# Nanobody contacts on the helices of adenosylmethionine decarboxylase

The target was adenosylmethionine decarboxylase, an enzyme of polyamine synthesis, from an unclassified Tenacibaculum. The binder was a 117-residue nanobody, numbered sequentially rather than by an antibody scheme.

Target sequence: MKRLGYHGLWEINDSPSELLKFEKTIKPFMDAVADTANLTVLSRNFKQFSPYGVTGVFLLSESHLSIHTWPEHGYAALDLFSCKKFNASLIKELIKEHFETETIVFTSIERGLIDRLELKSQ

Starting nanobody: QVQLQESGGGLVQPGGSLRLSCAASGSTSFLYYMGWYRQAPGKQRELVAAINLFGKTKYADSVKGRFTISRDNAKNTVYLQMNSLKPEDTAVYYCTAFALRTGETYWGQGTQVTVSS

The site on the target comprised two helical stretches, one bearing P28, F29, A32, D35 and T36 and the other L90, E93, L94, E97 and H98, plus the loop residues N38 and E100. None of these nanobodies was made or assayed, so every structure and outcome is a computed prediction. Each mutant was built from the best design so far and compared with it.

## The surface around target A32

The replacement L100F, in the nanobody's CDR3, gave a predicted loss. Leucine had rested against target P28 and A32, whereas phenylalanine lay on target T36, E93, L94 and E97, with the nanobody in a different pose. The ring may have been too bulky for the original spot.

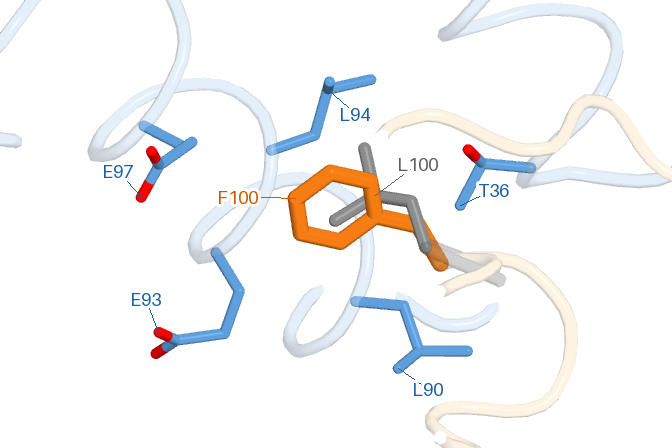
L100F near target T36, L90, E93, L94 and E97, with the old binder overlaid on the new pose, the old side chain gray, the new one orange and target residues blue. These views use one predicted model apiece and draw its polar contacts as dashes; only those that persist from model to model count as bonds in the text.

With Y32W in CDR1, computed binding went down. Tyrosine had packed against target A32, D35 and L94 while hydrogen bonding to D35, T36 and the backbone of A32 and T36. Tryptophan kept the packing on A32 and L94 but none of those bonds, probably because it lacks the hydroxyl. A new contact between binder F98 and target P28 did not compensate.

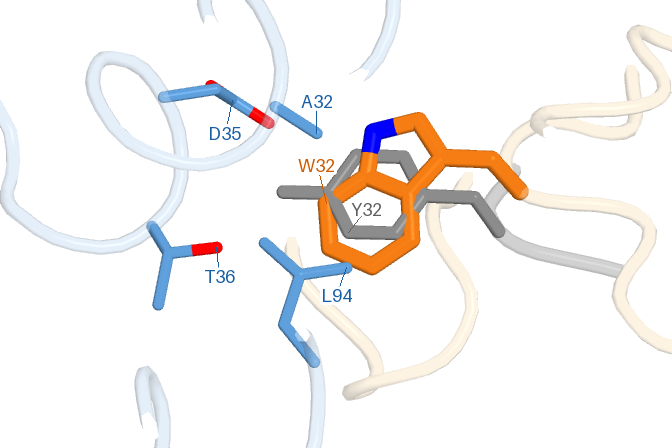
Y32W beside target A32, D35, T36 and L94.

Y32I came out far behind in the prediction. No reliable pose emerged, so there were no new contacts to inspect. Isoleucine has neither the reach nor the polar tip of tyrosine, and both substitutions suggested that hydrophobicity alone was insufficient here.

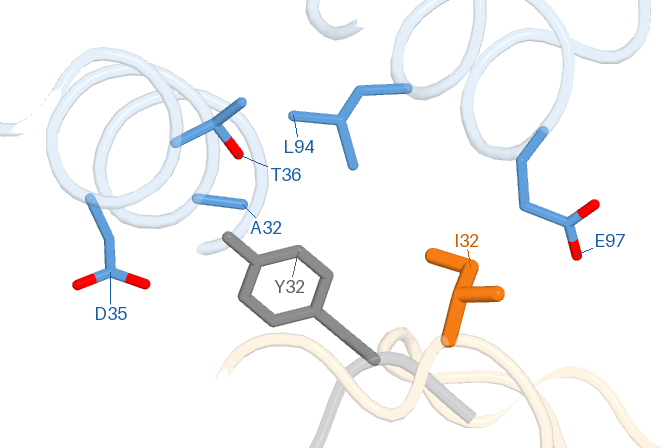
Y32I with target A32, D35, T36, L94 and E97.

## Target D35 and the neighboring leucines

The mutant Y33F+F54Y+R101W was predicted to destabilize the complex greatly, and it could not be docked with confidence. It removed the hydroxyl from binder Y33, which had hydrogen bonded to target D35, and added one to binder F54, which had packed on target T36, L90, E93 and L94. It also took away binder R101, the salt-bridge partner of target E100. No single replacement could be blamed.

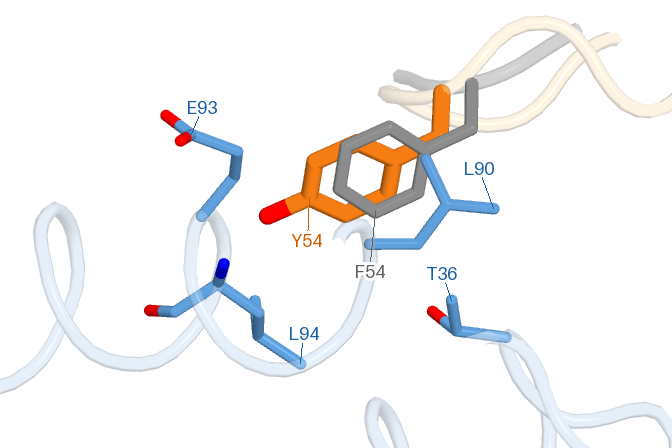
F54Y with target T36, L90, E93 and L94.

Under Y33Q+N52Q, the modelled interaction got weaker. Both original binder residues had hydrogen bonded to target D35. Afterward Q33 had no consistent contact and Q52 only grazed the aspartate. Glutamine can donate hydrogen bonds, so the problem was probably one of length and placement.

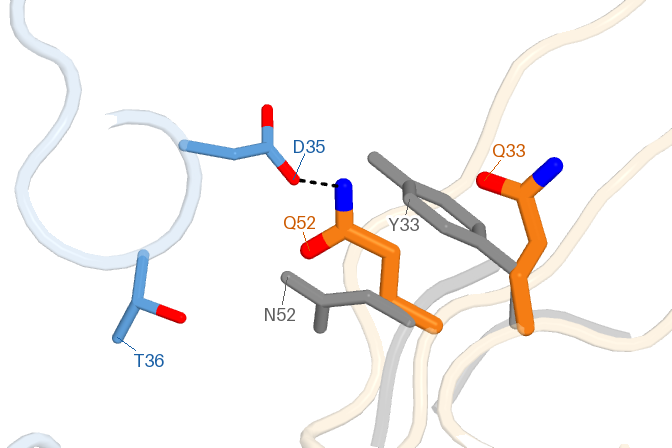
N52Q and Y33Q near target D35 and T36.

F54Y+R101V brought a large predicted loss and left the binding mode uncertain. A hydroxyl could be costly beside the target's L90 and L94, while valine could not reproduce the arginine's bonds to target E97 and E100. Either or both might have been responsible.

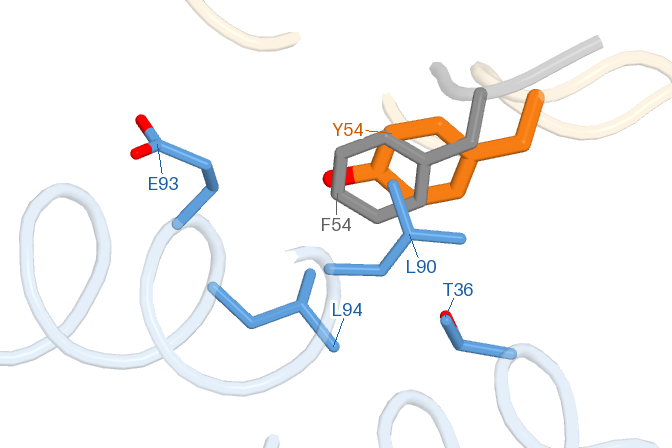
F54Y set against target T36, L90, E93 and L94.

## The stretch from target L90 to E100

Computed binding fell sharply with F30Y+N52K, again without a dependable pose. Binder F30 had lain against target L94 and E97, and binder N52 had bonded to target D35. Lysine might seem a natural partner for aspartate, but it is much longer than asparagine, and binder K56 already paired with that charge. Its effect could not be separated from the tyrosine's.

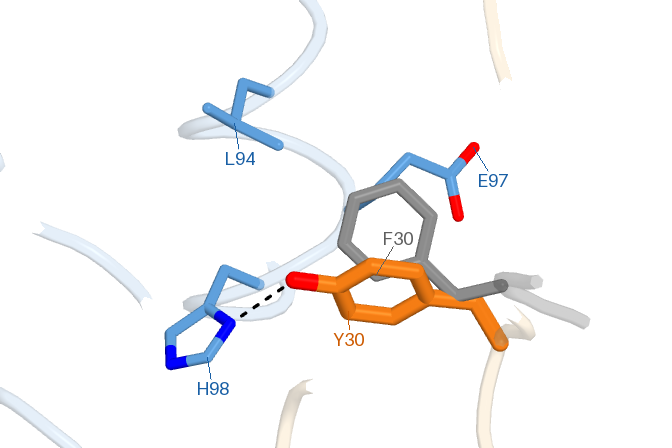
F30Y with target L94, E97 and H98.

S29K+F30I came out ahead in the prediction and became the best design so far. Binder position 29 made no lasting contact before or after, and I30 kept the packing on target E97 but not on L94. CDR3 contacts shifted too: binder L100 moved from target P28 and A32 to L94, binder F98 met target P28, and binder R101 gained a hydrogen bond to the backbone of target H98. That rearrangement, or extra positive charge near an acidic surface, may have helped.

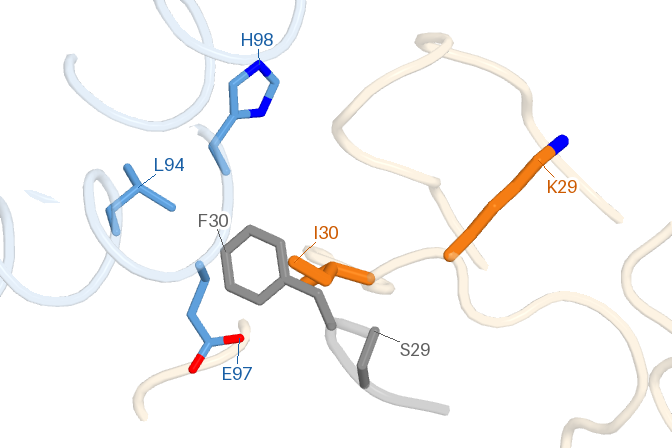
F30I and S29K near target L94, E97 and H98.

F54W, in CDR2, produced a large predicted loss, with no trustworthy pose. Phenylalanine had sat against target T36, L90, E93 and L94, spanning both helices. Because this replacement was made alone, it suggested that the larger indole fitted that spot less well.

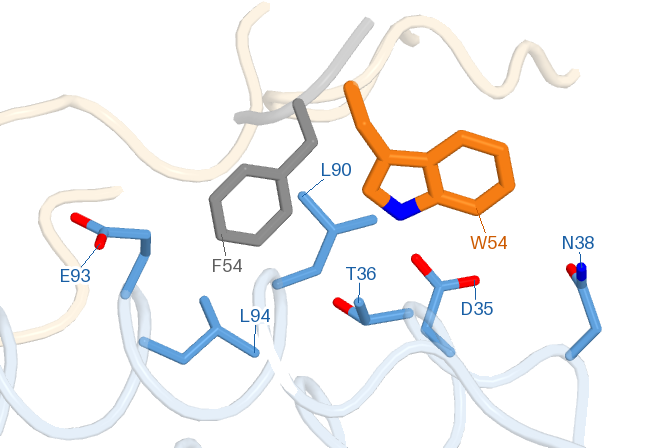
F54W with target D35, T36, N38, L90, E93 and L94.

The modelled interaction became much weaker with F54L+A99M+R101Q, and the nanobody's placement was unresolved. The mutant gave up the aromatic ring at binder position 54, enlarged an alanine that had no regular target contact, and removed the charge that paired with target E100. Their separate costs remained unknown.

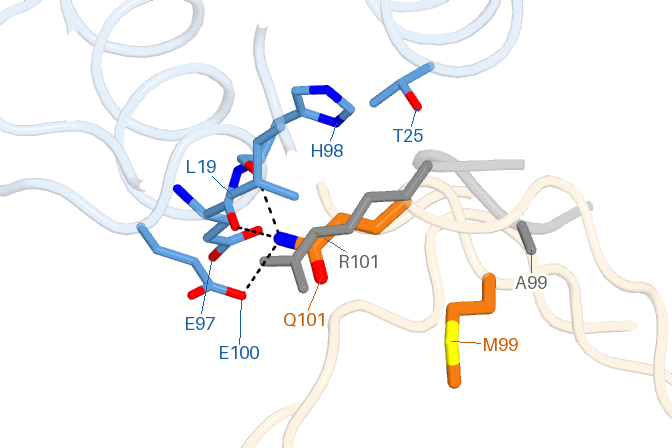
R101Q and A99M with target L19, T25, E97, H98 and E100.

## Polar contacts at both ends of the site

Y32F+Y33R+A99I was predicted to destabilize the complex severely and yielded no credible pose. Both binder tyrosines had hydrogen bonded to target D35, while binder A99 had made no stable contact. Losing both hydroxyls plausibly disrupted the network around the aspartate, although the bulkier isoleucine could also have contributed.

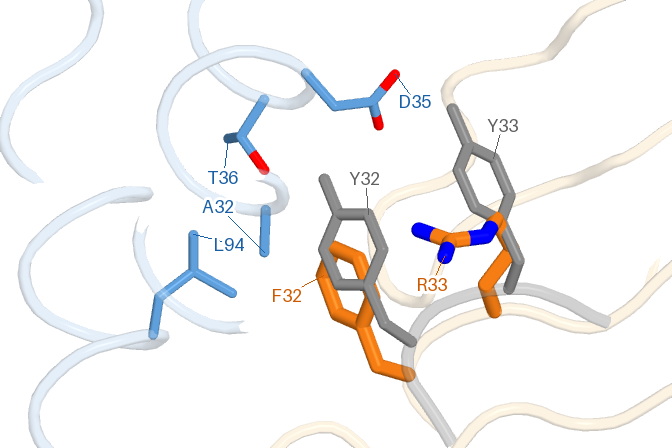
Y32F and Y33R with target A32, D35, T36 and L94.

R101H gave a predicted gain and was carried forward. Arginine had formed a salt bridge with target E100 and hydrogen bonds to the backbone of target E97 and H98. Histidine retained only the packing and backbone bond at H98. These reduced contacts did not explain the gain, but the salt bridge from this position was evidently dispensable.

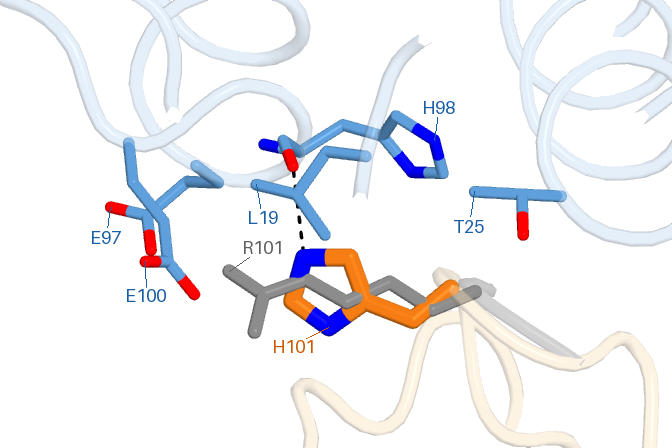
R101H beside target L19, T25, E97, H98 and E100.

With L31I+F54W, computed binding went down. Binder position 31 had no persistent contact in either form. This time tryptophan did settle on target T36, L90 and L94, hydrogen bonding to T36, but the contact with E93 disappeared. Binder K56 and H101 lost their bonds to the target backbone, although binder K29 gained a salt bridge to target E100 and binder L100 packed on target P28 and A32. The larger ring may have nudged neighboring contacts out of place.

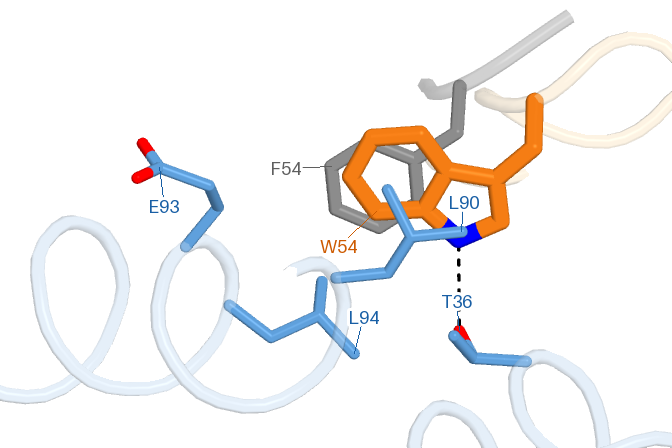
F54W against target T36, L90, E93 and L94.

Y33R on its own came out far behind in the prediction. Tyrosine had both packed on and hydrogen bonded to target D35, while arginine made no sustained contact despite its opposite charge. Gains elsewhere, binder K29 with target E100 and binder L100 with target P28, did not offset this. The rigid ring probably held a donor where the flexible chain could not.

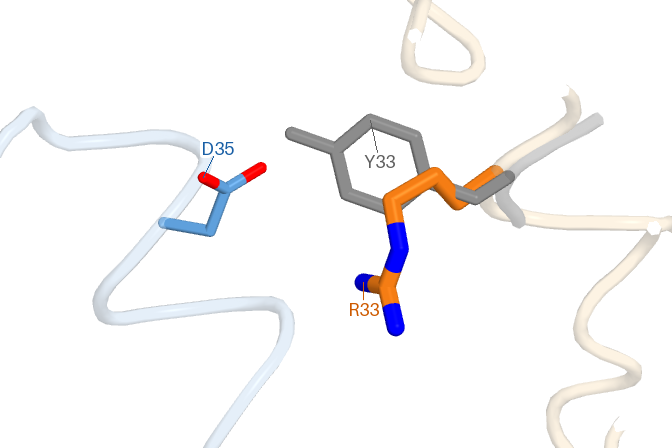
Y33R near target D35.

## The acidic residues facing CDR1 and CDR2

T28K+I30R+K58D was predicted to stabilize the complex, making it the best design so far. Where isoleucine had only packed on target E97, binder R30 added a salt bridge and a hydrogen bond through its own backbone. Binder K29 now packed on target E97 and E100 and bonded to the E97 backbone, while binder L100 and H101 let go of target H98.

Binder position 28 stayed without steady contact, and position 58 lost a marginal touch on target D35. Better charge pairing along CDR1 was a plausible explanation, though none of the three replacements was tested alone.

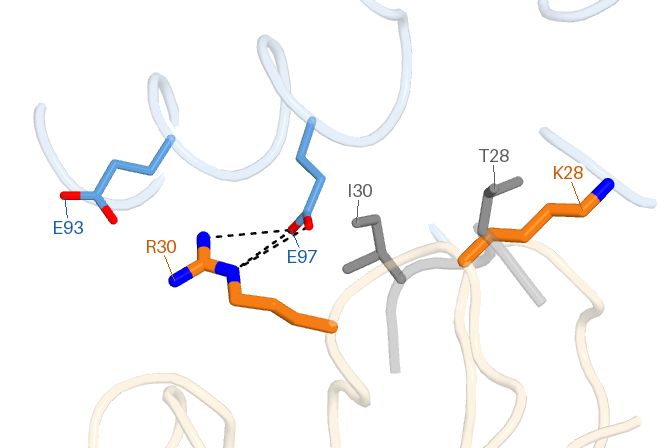
I30R and T28K near target E93 and E97.

A large predicted loss followed Y33H+K56Y. Binder H33 did not keep the tyrosine's hold on target D35. Binder K56 had supplied a salt bridge to D35 and hydrogen bonds to its backbone and to target N38, whereas Y56 merely brushed target T36 and L90. Binder K29 also stopped packing on target E97. Stripping two partners from the same aspartate was the likely cost.

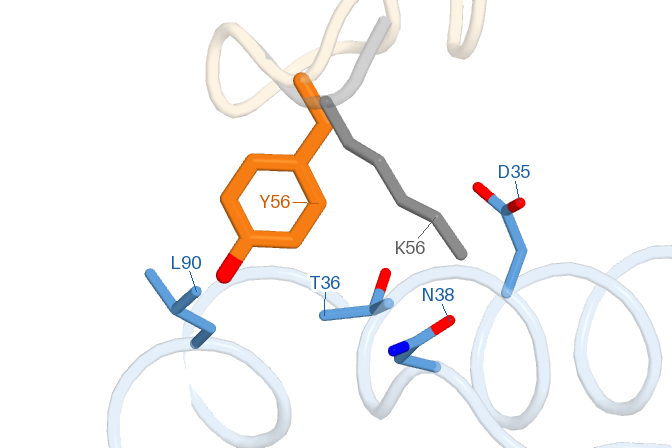
K56Y with target D35, T36, N38 and L90.

For K29R+R30N+L100A, the modelled interaction got much weaker. Binder R29 preserved the lysine's salt bridge to target E100, but N30 kept only its backbone hydrogen bond to target E97, losing the packing and charge pair. Alanine scarcely reached target P28 and A32, which leucine had covered, and binder F98 also left P28. The losses at positions 30 and 100 looked the likelier causes, though neither was isolated.

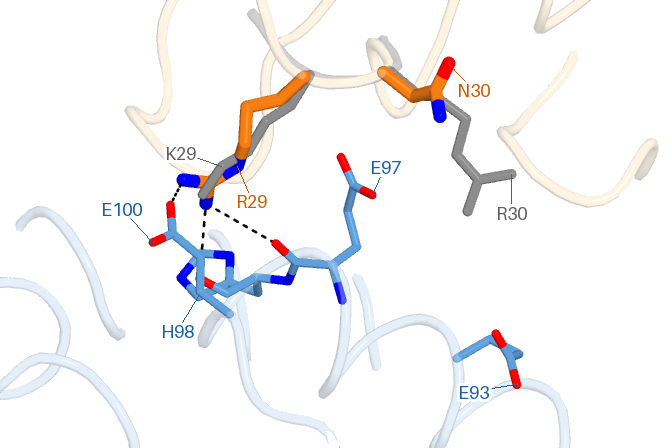
K29R and R30N near target E93, E97, H98 and E100.

## The interface as a whole

The best design overall carried T28K+S29K+F30R+K58D+R101H. It came out far ahead of the starting nanobody in the prediction, and its interface was modelled with confidence.

Final nanobody: QVQLQESGGGLVQPGGSLRLSCAASGSKKRLYYMGWYRQAPGKQRELVAAINLFGKTDYADSVKGRFTISRDNAKNTVYLQMNSLKPEDTAVYYCTAFALHTGETYWGQGTQVTVSS

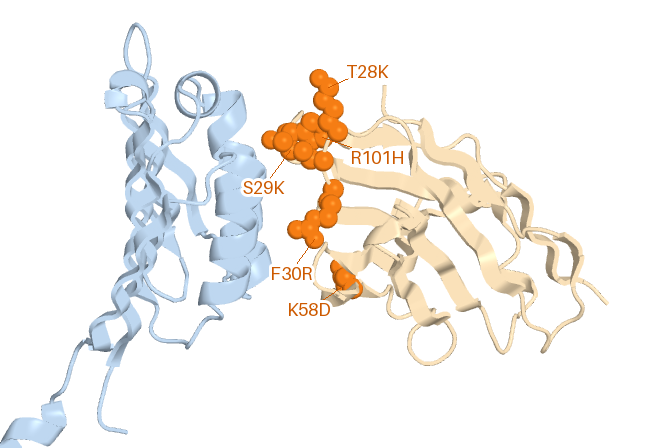
The final complex, with the target pale blue, the binder pale orange and the side chains that differ from the start as orange spheres.

The predictions favored a precisely placed polar cluster around target D35: binder Y32 and Y33 as rings bearing hydroxyls, N52 as a short hydrogen-bond donor, and K56 as a positive charge that also reached target N38. For nonpolar packing, they favored phenylalanine at binder position 54 against target L90 and L94, leucine at position 100 against target P28 and A32, and binder F98 alongside on P28. At the acidic edge, the preferred design paired binder K29 with target E100 and binder R30 with target E97, while position 101 did better as histidine than as arginine.

The computed outcomes argued against swapping either tyrosine, even for a residue whose charge complemented the target, and against larger side chains at binder positions 54 and 100. Changes at binder positions 52 and 56, and shrinking position 100, were also disfavored, but only in combination with other replacements.